Self-test: mutations in a small binder for a UspA domain protein

The target is a UspA domain protein from Thioalkalivibrio, and the binder is a minibinder of 63 residues.

Target sequence: MELKTMLVPVDGSANAWRAVEVAADLAAKYQTRVVLVSVLLQGEVPPHIRKLSDLPDPNDPPLAVGGAAVGSSVPPKVLRDIAKKLNEQAHEYFTALGVTDIGHHVEDGSPAKVILQQAEYHDVDMIVMGSRGLGGLQGLLAGSVSHKVQQLARCIVVTVN

Starting binder: MSEEYYNYKVKNEEELRRKIREFKEEAKKRKENPDEGIVTFFLGDYSYIVYFDDGELYILEFR

Backbone model:
Amino acid sequence: MELKTMLVPVDGSANAWRAVEVAADLAAKYQTRVVLVSVLLQGEVPPHIRKLSDLPDPNDPPLAVGGAAVGSSVPPKVLRDIAKKLNEQAHEYFTALGVTDIGHHVEDGSPAKVILQQAEYHDVDMIVMGSRGLGGLQGLLAGSVSHKVQQLARCIVVTVN
Amino acid sequence: MSEEYYNYKVKNEEELRRKIREFKEEAKKRKENPDEGIVTFFLGDYSYIVYFDDGELYILEFR
């Protein structure tokens, strides 16, 4: 199997990180070029912003509703910096496993559209991504990105649970 | 920290809070770039992206 280039979306969730781990094992075995794309959830449910004092007690029941909207208290520069640093974390993980040909992209826009456009632009052989988005109790909304990518991608799509 | 991945599984909220405080204090001690670091903590189904920038601590909670 020739696996020349793969695309790995990164969004900071545990599910996305599991996808990074799977992708790194594959890329190390096949000496694959890796394209990292960080697309913060611009068209999906935004992440909750928390103060340290507001962190949940693990003994409390999970929230039944989604979190408060992001944006009013987080500068766009900070969101972009976070996206860059998430790519850097993944890059370091790949490097530790011996993968050396790694590119980074931080893109603004609809996650599925950005992922598909980057896959076409780089002529990737495979996309490795999380099967669920953030906030698992909103599974239908949280999973819409991976479903859309699976439907429209012209390459292998590996979704990691 | 610089030689390890910045992703940590924590067992409970007490450990999460302690680790975030440690990250913040370490970031404050750096003279050249106190906002260079980012760390992610996983607690059950939750992910916490913690970023320190210009004296401000940002905690983004994902589930």

Every structure and every binding outcome below comes from computation, not from a laboratory measurement.

Briefly: isoleucine in place of Leu60 together with glutamine in place of Arg63, and predicted binding, compared with the current lead, here the starting design?

Result: No real effect is predicted, and the starting design stays the current lead. Leu60, in the binder's last strand, packs on the target's Pro47, Ile49 and Ile82; Ile60 keeps only Ile49. Arg63, at the chain's end, just grazes the target's Gly136 and Leu137, and Gln63 has no lasting contact. The pose shifts and some strand hydrogen bonds disappear, so the contacts alone don't explain the near tie.

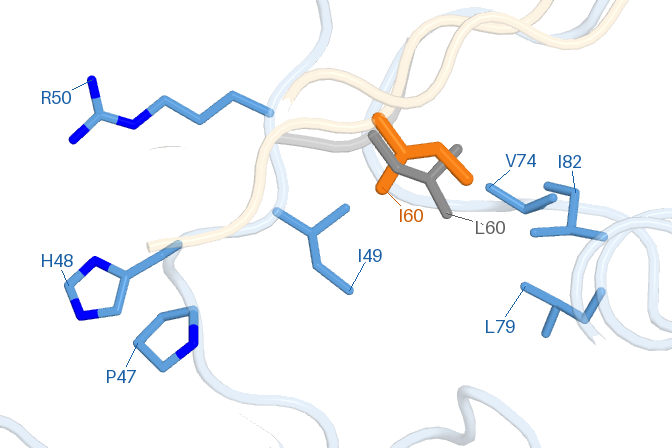
Close-up of isoleucine in place of the binder's Leu60, with the old side chain in gray, the new one in orange and target residues, including Pro47, Ile49 and Ile82, in blue. Here and below, any dashes link polar atoms that lie close in one sampled model; the discussion ignores those that don't recur across predictions.

What is the expected binding outcome of alanine in place of Leu60 plus tyrosine in place of Phe62, relative to the current lead?

Result: Likely impaired. The current lead is unchanged. In it, Leu60 packs on the target's Pro47, Ile49 and Ile82, while Phe62, on the same strand, packs on Pro47 and Leu134. The mutant's modelled position is too uncertain to read new contacts from. Alanine is much smaller than leucine, so a loss of greasy contact at 60 is a plausible contributor, though the two mutations are not separated.

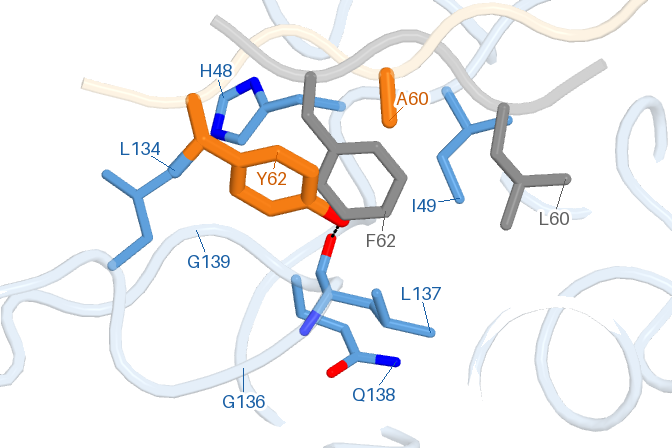
Close-up of alanine in place of Leu60 and tyrosine in place of Phe62, with the target's Ile49, Leu134 and Leu137 among the residues drawn.

Would leucine in place of Glu4 and leucine in place of Ile38 hurt how this binder is predicted to stick to the target?

Result: No, the pair is predicted to help, and by a large margin, so it becomes the current lead. Glu4, in the first strand, only brushes the target's Glu92; Leu4 packs on Tyr93. In the second strand, Leu38 keeps the packing on Ile82, Lys85 and Leu86 and the hydrogen bond from its backbone to Gln89, losing only the packing on Gln89. Removing a negative charge beside Glu92 may be part of the gain, but the trial doesn't divide the credit.

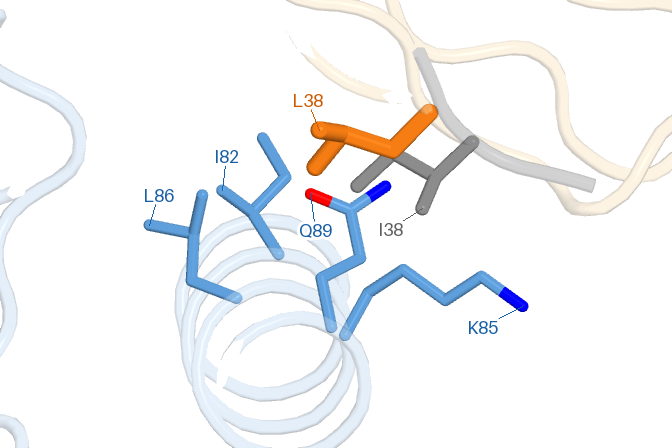
Close-up of leucine in place of Ile38, with the target's Ile82, Lys85, Leu86 and Gln89 drawn.

Before I put leucine in place of Tyr6, leucine in place of Phe42 and arginine in place of Ile59 on the order sheet, tell me: is binding to the target predicted to suffer?

Result: Yes, badly, and the current lead stays. Tyr6, in a loop, packs on the target's Gln89 and Glu92 and hydrogen-bonds to Glu92. Phe42 packs on Ser13 and Ala14, and Ile59 on Leu52. The triple mutant has no dependable modelled placement, so its contacts are unknown. The loss of two aromatic rings, at 6 and 42, is a likely factor, but no single change can be blamed.

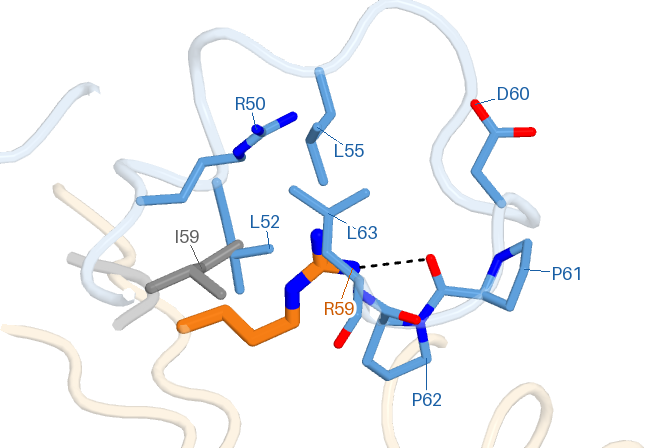
Close-up of arginine in place of Ile59, with the target's Arg50, Leu52 and Pro61 among the residues drawn.

Briefly: tyrosine in place of Asp53 with tyrosine in place of Ile59, and predicted binding?

Result: Impaired, by prediction; the current lead stays. Asp53, in the third strand, forms a salt bridge with the target's Lys77, though it also sits near the like-charged Asp81. Tyr53 has no steady contact. Ile59 packs on Leu52, whereas Tyr59 packs on Pro61, hydrogen-bonds to the backbone of Pro62 and pairs backbone to backbone with Arg50. Elsewhere, Tyr6 loses its contacts with Gln89 and Glu92. With gains and losses on both sides, the contacts don't settle the cause.

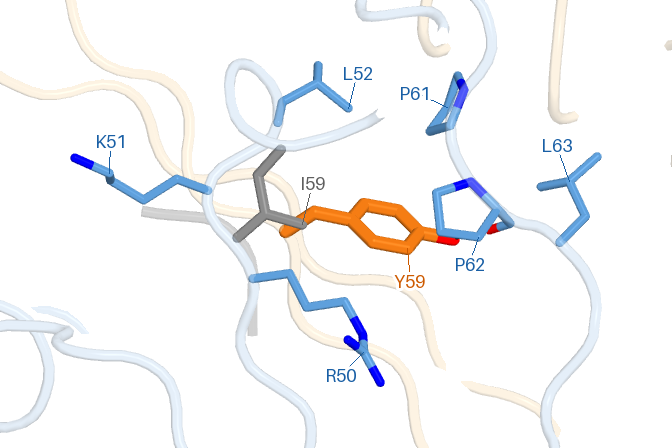
Close-up of tyrosine in place of Ile59, with the target's Arg50, Leu52, Pro61 and Pro62 among the residues drawn.

What is the expected binding outcome of isoleucine in place of Tyr6 plus lysine in place of Arg17, relative to the current lead?

Result: Likely much impaired, so the current lead stays. Tyr6 packs on the target's Gln89 and Glu92 and hydrogen-bonds to Glu92; Ile6 merely touches Gln89. On the binder's helix, Arg17 packs on Pro56 and Asp57, and its side chain hydrogen-bonds to the backbone of Pro56. Lys17 keeps its positive charge but packs on Leu55 instead. The missing aromatic ring at 6 probably matters, although the change at 17 may share the blame.

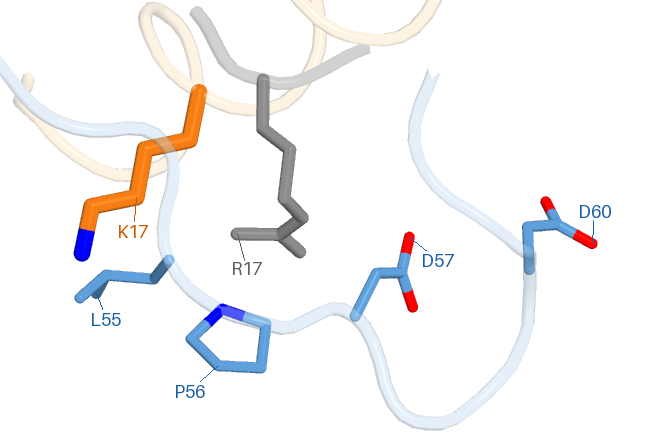
Close-up of lysine in place of Arg17, with the target's Leu55, Pro56, Asp57 and Asp60 drawn.

Would glutamate in place of Leu38, phenylalanine in place of Tyr51 and glutamine in place of Ile59 hurt how this binder is predicted to stick to the target?

Result: Yes, severely. The current lead stays. Leu38 packs on the target's Ile82, Lys85 and Leu86; Tyr51, in the neighboring strand, packs on Val78, Asp81 and Ile82; Ile59 packs on Leu52. The mutant's placement can't be trusted, so no new contacts can be described. A charged glutamate is probably a poor neighbor for Ile82 and Leu86, but the three effects remain tangled.

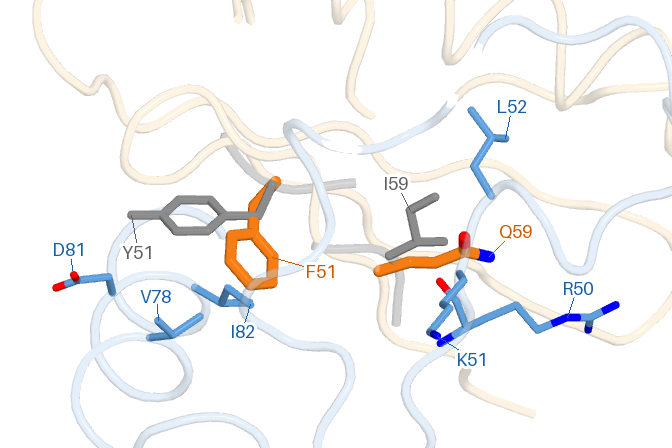
Close-up of phenylalanine in place of Tyr51 and glutamine in place of Ile59, with the variant laid onto the earlier design's pose and the target's Leu52, Val78, Asp81 and Ile82 among the residues drawn.

Before I put glutamate in place of Ile20 and glutamine in place of Leu57 on the order sheet, tell me: is binding to the target predicted to suffer?

Result: Yes, heavily, and the current lead stays. Ile20 sits on the helix and packs on the target's Leu52. Leu57, at the start of the last strand, has only slight contact with Val65 and Gly66. No reliable mutant pose emerges. Putting a charge against Leu52 is a reasonable suspect, yet the loss belongs to the pair.

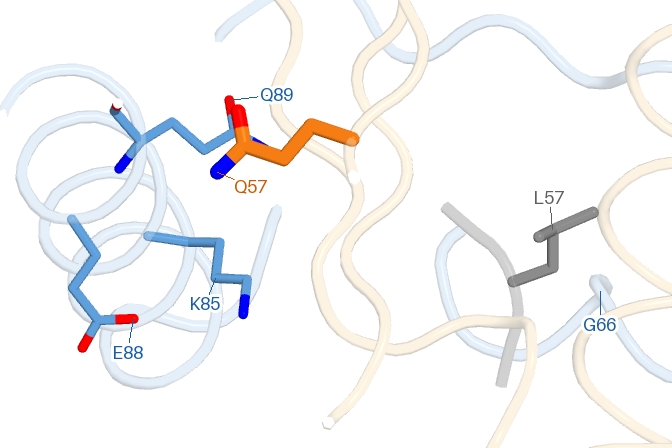
Close-up of glutamine in place of Leu57, with the variant laid onto the earlier design's pose and the target's Gly66, Lys85, Glu88 and Gln89 drawn.

Briefly: tryptophan in place of Tyr48 with glutamate in place of Leu60, and predicted binding?

Result: Strongly impaired, by prediction; the current lead stays. Tyr48, in the third strand, has no steady contact with the target, while Leu60 packs on Ile82. The mutant's pose is too uncertain to interpret. Glutamate's charge likely fits badly beside Ile82, but tryptophan's larger bulk at 48 can't be cleared.

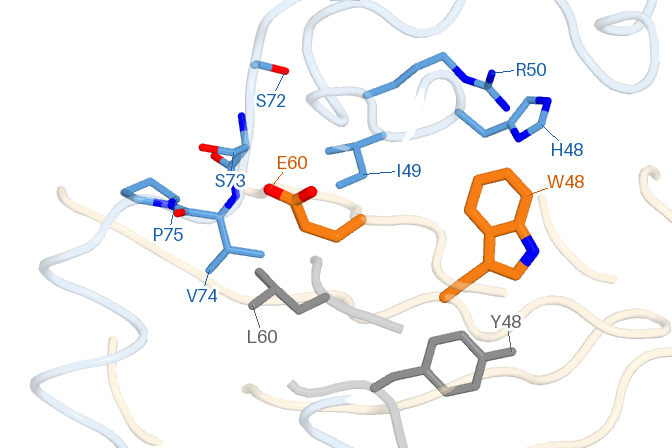
Close-up of tryptophan in place of Tyr48 and glutamate in place of Leu60, with the target's Ile49, Val74 and Pro75 among the residues drawn.

What is the expected binding outcome of proline in place of Asn7, tyrosine in place of Lys24 and arginine in place of Phe62, relative to the current lead?

Result: Likely improved, and the triple mutant becomes the current lead. Asn7, in the loop, packs on the target's Trp17; Pro7 packs on both Trp17 and Gln89. Lys24, on the helix, grazes Leu63, and Tyr24 has no steady contact. Phe62 packs on Gly12, Ser13 and Leu137, while Arg62 lightly touches Asp11, Ser13 and Leu41. The pose shifts, and Tyr6 now packs on Tyr93. Arginine's positive charge near Asp11 may help, but the gain is shared by all three mutations.

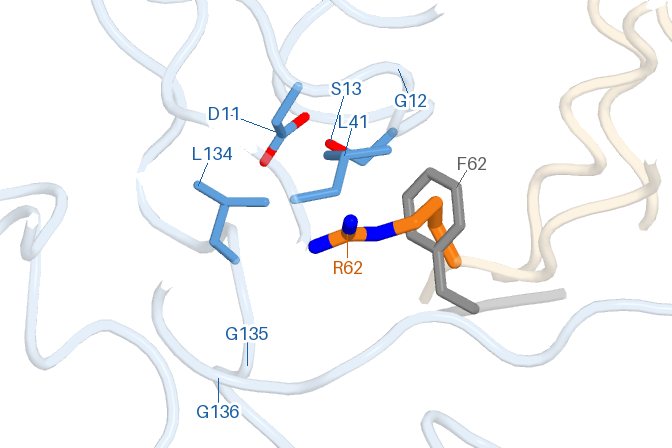
Close-up of arginine in place of Phe62, with the target's Asp11, Gly12, Ser13 and Leu41 among the residues drawn.

Would phenylalanine in place of Tyr6 and aspartate in place of Glu36 hurt how this binder is predicted to stick to the target?

Result: No, they are predicted to help, and the pair becomes the current lead. Tyr6 packs on the target's Trp17, Glu92 and Tyr93, and its side chain hydrogen-bonds to the backbone of Glu92. Phe6 gives up that bond and Trp17 but keeps Glu92 and Tyr93. In another loop, Glu36 packs on Lys85 near the like-charged Asp81; Asp36 still packs on Lys85 and adds a salt bridge to it. That charge pairing may contribute, as may new contacts from Glu56 to Lys51 and Ser53.

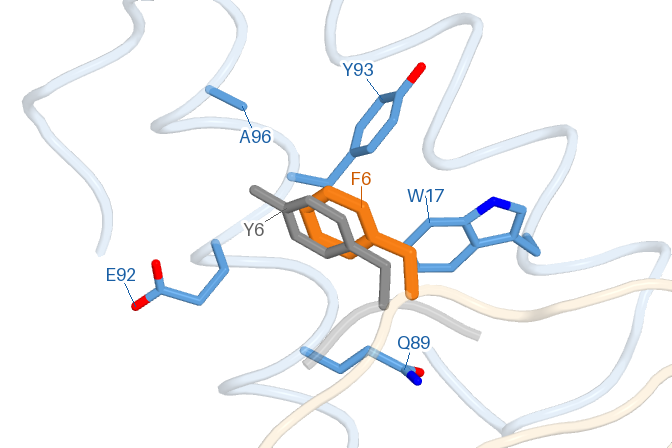
Close-up of phenylalanine in place of Tyr6, with the target's Trp17, Gln89, Glu92, Tyr93 and Ala96 drawn.

Before I put serine in place of Tyr5 and isoleucine in place of Glu56 on the order sheet, tell me: is binding to the target predicted to suffer?

Result: Yes, it is predicted to suffer, and the current lead stays. Tyr5's backbone hydrogen-bonds to the target's Gln89; Ser5 only skims Gln89 and Glu92. Glu56 packs on Lys51 and hydrogen-bonds to Ser53 and to the backbone of Leu52 and Ser53, whereas Ile56 just grazes Ala64. An isoleucine side chain can't form those hydrogen bonds, a likely part of the loss.

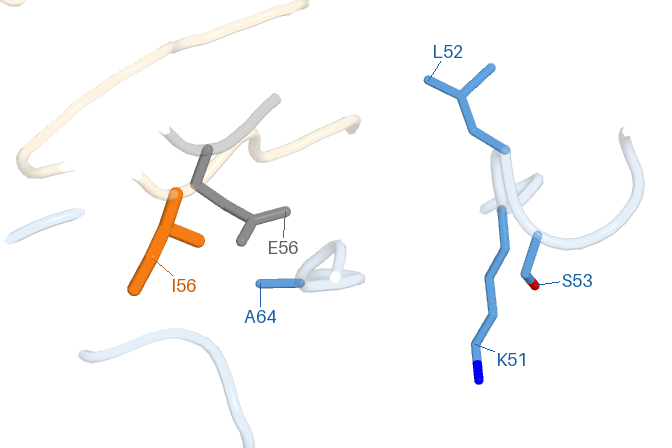
Close-up of isoleucine in place of Glu56, with the target's Lys51, Leu52, Ser53 and Ala64 drawn.

Briefly: glutamate in place of Phe6 with alanine in place of Pro7, and predicted binding?

Result: Strongly impaired, by prediction; the current lead stays. Phe6 packs on the target's Glu92 and Tyr93, and Pro7 on Trp17 and Gln89. Neither Glu6 nor Ala7 holds a steady contact. Leu4 moves onto Trp17 and Tyr93, but Asp36 loses Lys85. Repulsion between Glu6 and the like-charged Glu92 may contribute, though the trial can't separate it from the change at 7.

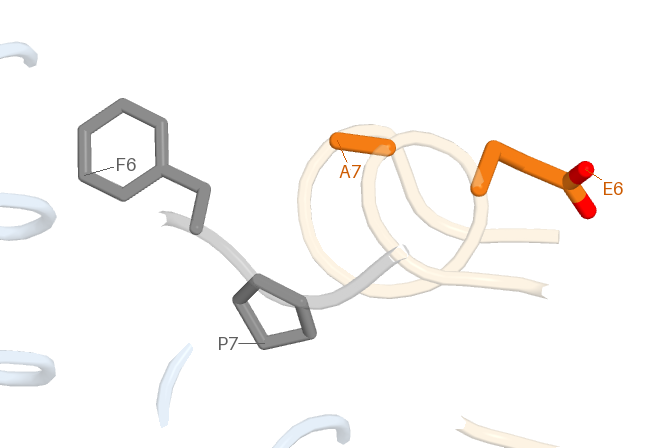
Close-up of glutamate in place of Phe6 and alanine in place of Pro7, with the old binder laid onto the new pose and no target residue close enough to be drawn.

What is the expected binding outcome of phenylalanine in place of Pro7 plus valine in place of Phe42, relative to the current lead?

Result: Likely much impaired, so the current lead stays. Phe7 packs on the target's Gly12, Ser13, Ala14 and Trp17 but leaves Gln89. Phe42 packs on Ser13, Ala14 and Trp17, while the smaller Val42 reaches only Ala14. Nearby, Phe6 loses Tyr93 and Tyr5 loses its backbone hydrogen bond to Gln89. Valine's smaller size probably costs contact, but the bulkier residue at 7 may matter too.

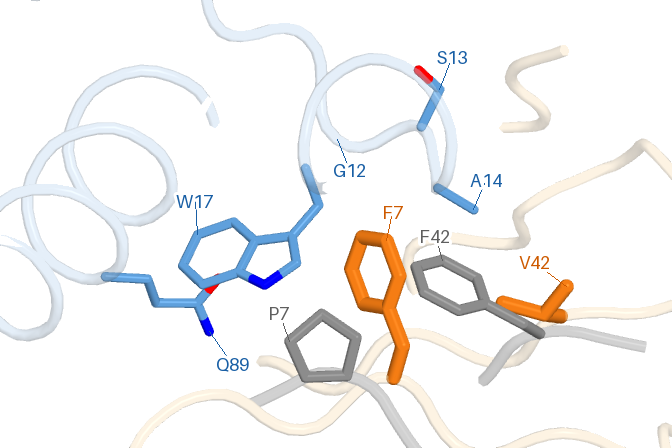
Close-up of phenylalanine in place of Pro7 and valine in place of Phe42, with the target's Gly12, Ser13, Ala14, Trp17 and Gln89 drawn.

Would phenylalanine in place of Leu4, leucine in place of Phe6 and phenylalanine in place of Leu60 hurt how this binder is predicted to stick to the target?

Result: Yes, it's predicted to hurt, and the current lead stays. Leu4 packs on the target's Lys85 and Glu88; Phe4 keeps only Glu88. Phe6 packs on Glu92 and Tyr93, Leu6 on Trp17 and Tyr93. Leu60 packs on Ile49 and Leu137, while Phe60 spreads over Pro47, Ile49, Val74, Leu79 and Ile82. More contact at 60 doesn't rescue the trio, and losing the ring at 6 may be one reason.

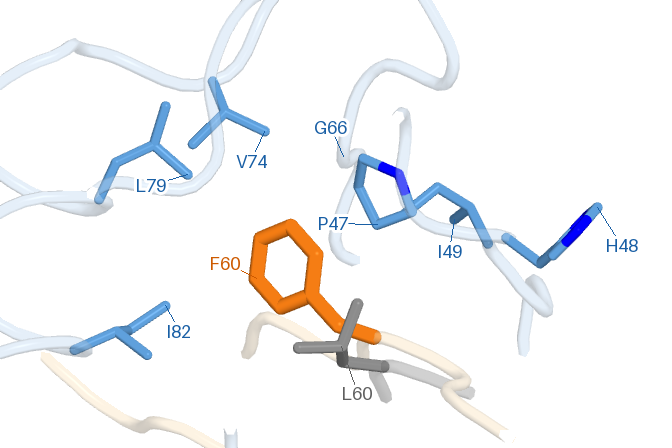
Close-up of phenylalanine in place of Leu60, with the target's Pro47, Ile49, Val74, Leu79 and Ile82 among the residues drawn.

Before I put tryptophan in place of Phe6, methionine in place of Arg21 and asparagine in place of Tyr48 on the order sheet, tell me: is binding to the target predicted to suffer?

Result: No, it's predicted to be essentially neutral, and the current lead stays. Trp6 trades the target's Glu92 for Trp17 and Ala96 while keeping Tyr93. Arg21, on the helix, brushes Asn59, and Met21 packs on Pro61. Tyr48 packs on Ala64, but Asn48 has no steady contact. Elsewhere, Arg62 loses its salt bridge with Asp11. Gains and losses may roughly cancel.

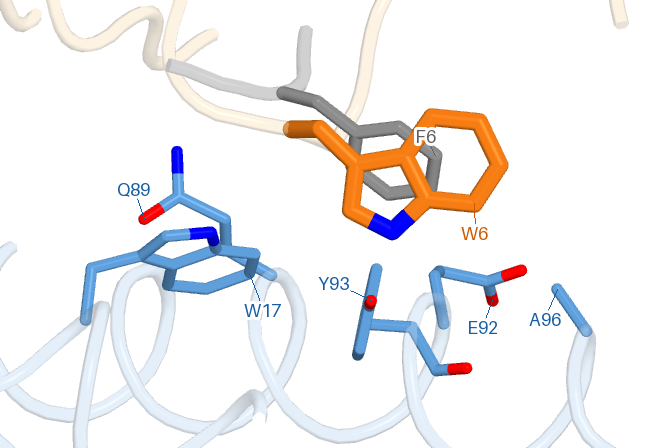
Close-up of tryptophan in place of Phe6, with the target's Trp17, Gln89, Glu92, Tyr93 and Ala96 drawn.

The best design overall is the lead set by phenylalanine at 6 and aspartate at 36, which is predicted to bind far better than the starting design.

Final binder: MSELYFPYKVKNEEELRRKIREFYEEAKKRKENPDDGLVTFFLGDYSYIVYFDDGELYILERR

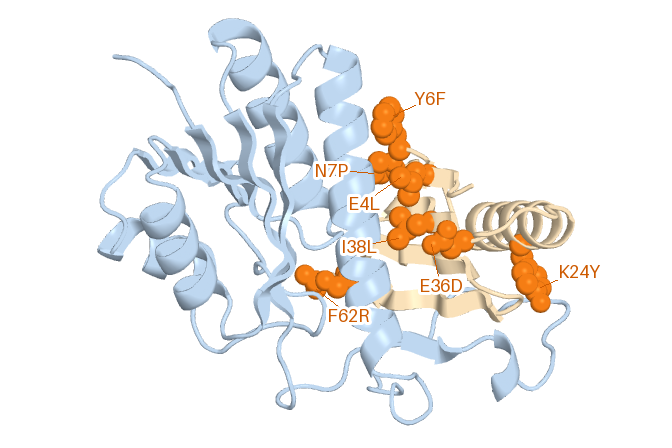
The whole final complex, with the target in pale blue, the binder in pale orange and the side chains that differ from the start as orange spheres.

What does this target want from a binder? The predictions favor an aromatic residue at binder position 6, beside the target's Glu92 and Tyr93: phenylalanine does well and tryptophan comes out level, while leucine, isoleucine and glutamate appear only in losing combinations. They also favor leucine at 4 and 38, proline at 7 against Trp17 and Gln89, and phenylalanine at 42 against Ser13, Ala14 and Trp17. At 60, leucine or isoleucine looks acceptable; alanine, glutamate and phenylalanine all come with losses.

Charge seems to suit particular spots: aspartate at 36 facing Lys85, glutamate at 56 near Lys51 and Ser53, and arginine at 62 facing Asp11. The predictions advise against placing glutamate at 6, 20, 38 or 60, where the neighbors are greasy or already negative, and against replacing Ile59, since arginine, tyrosine and glutamine there all accompany losses. Because every trial changes at least two residues, these are leanings to test one mutation at a time, not settled rules.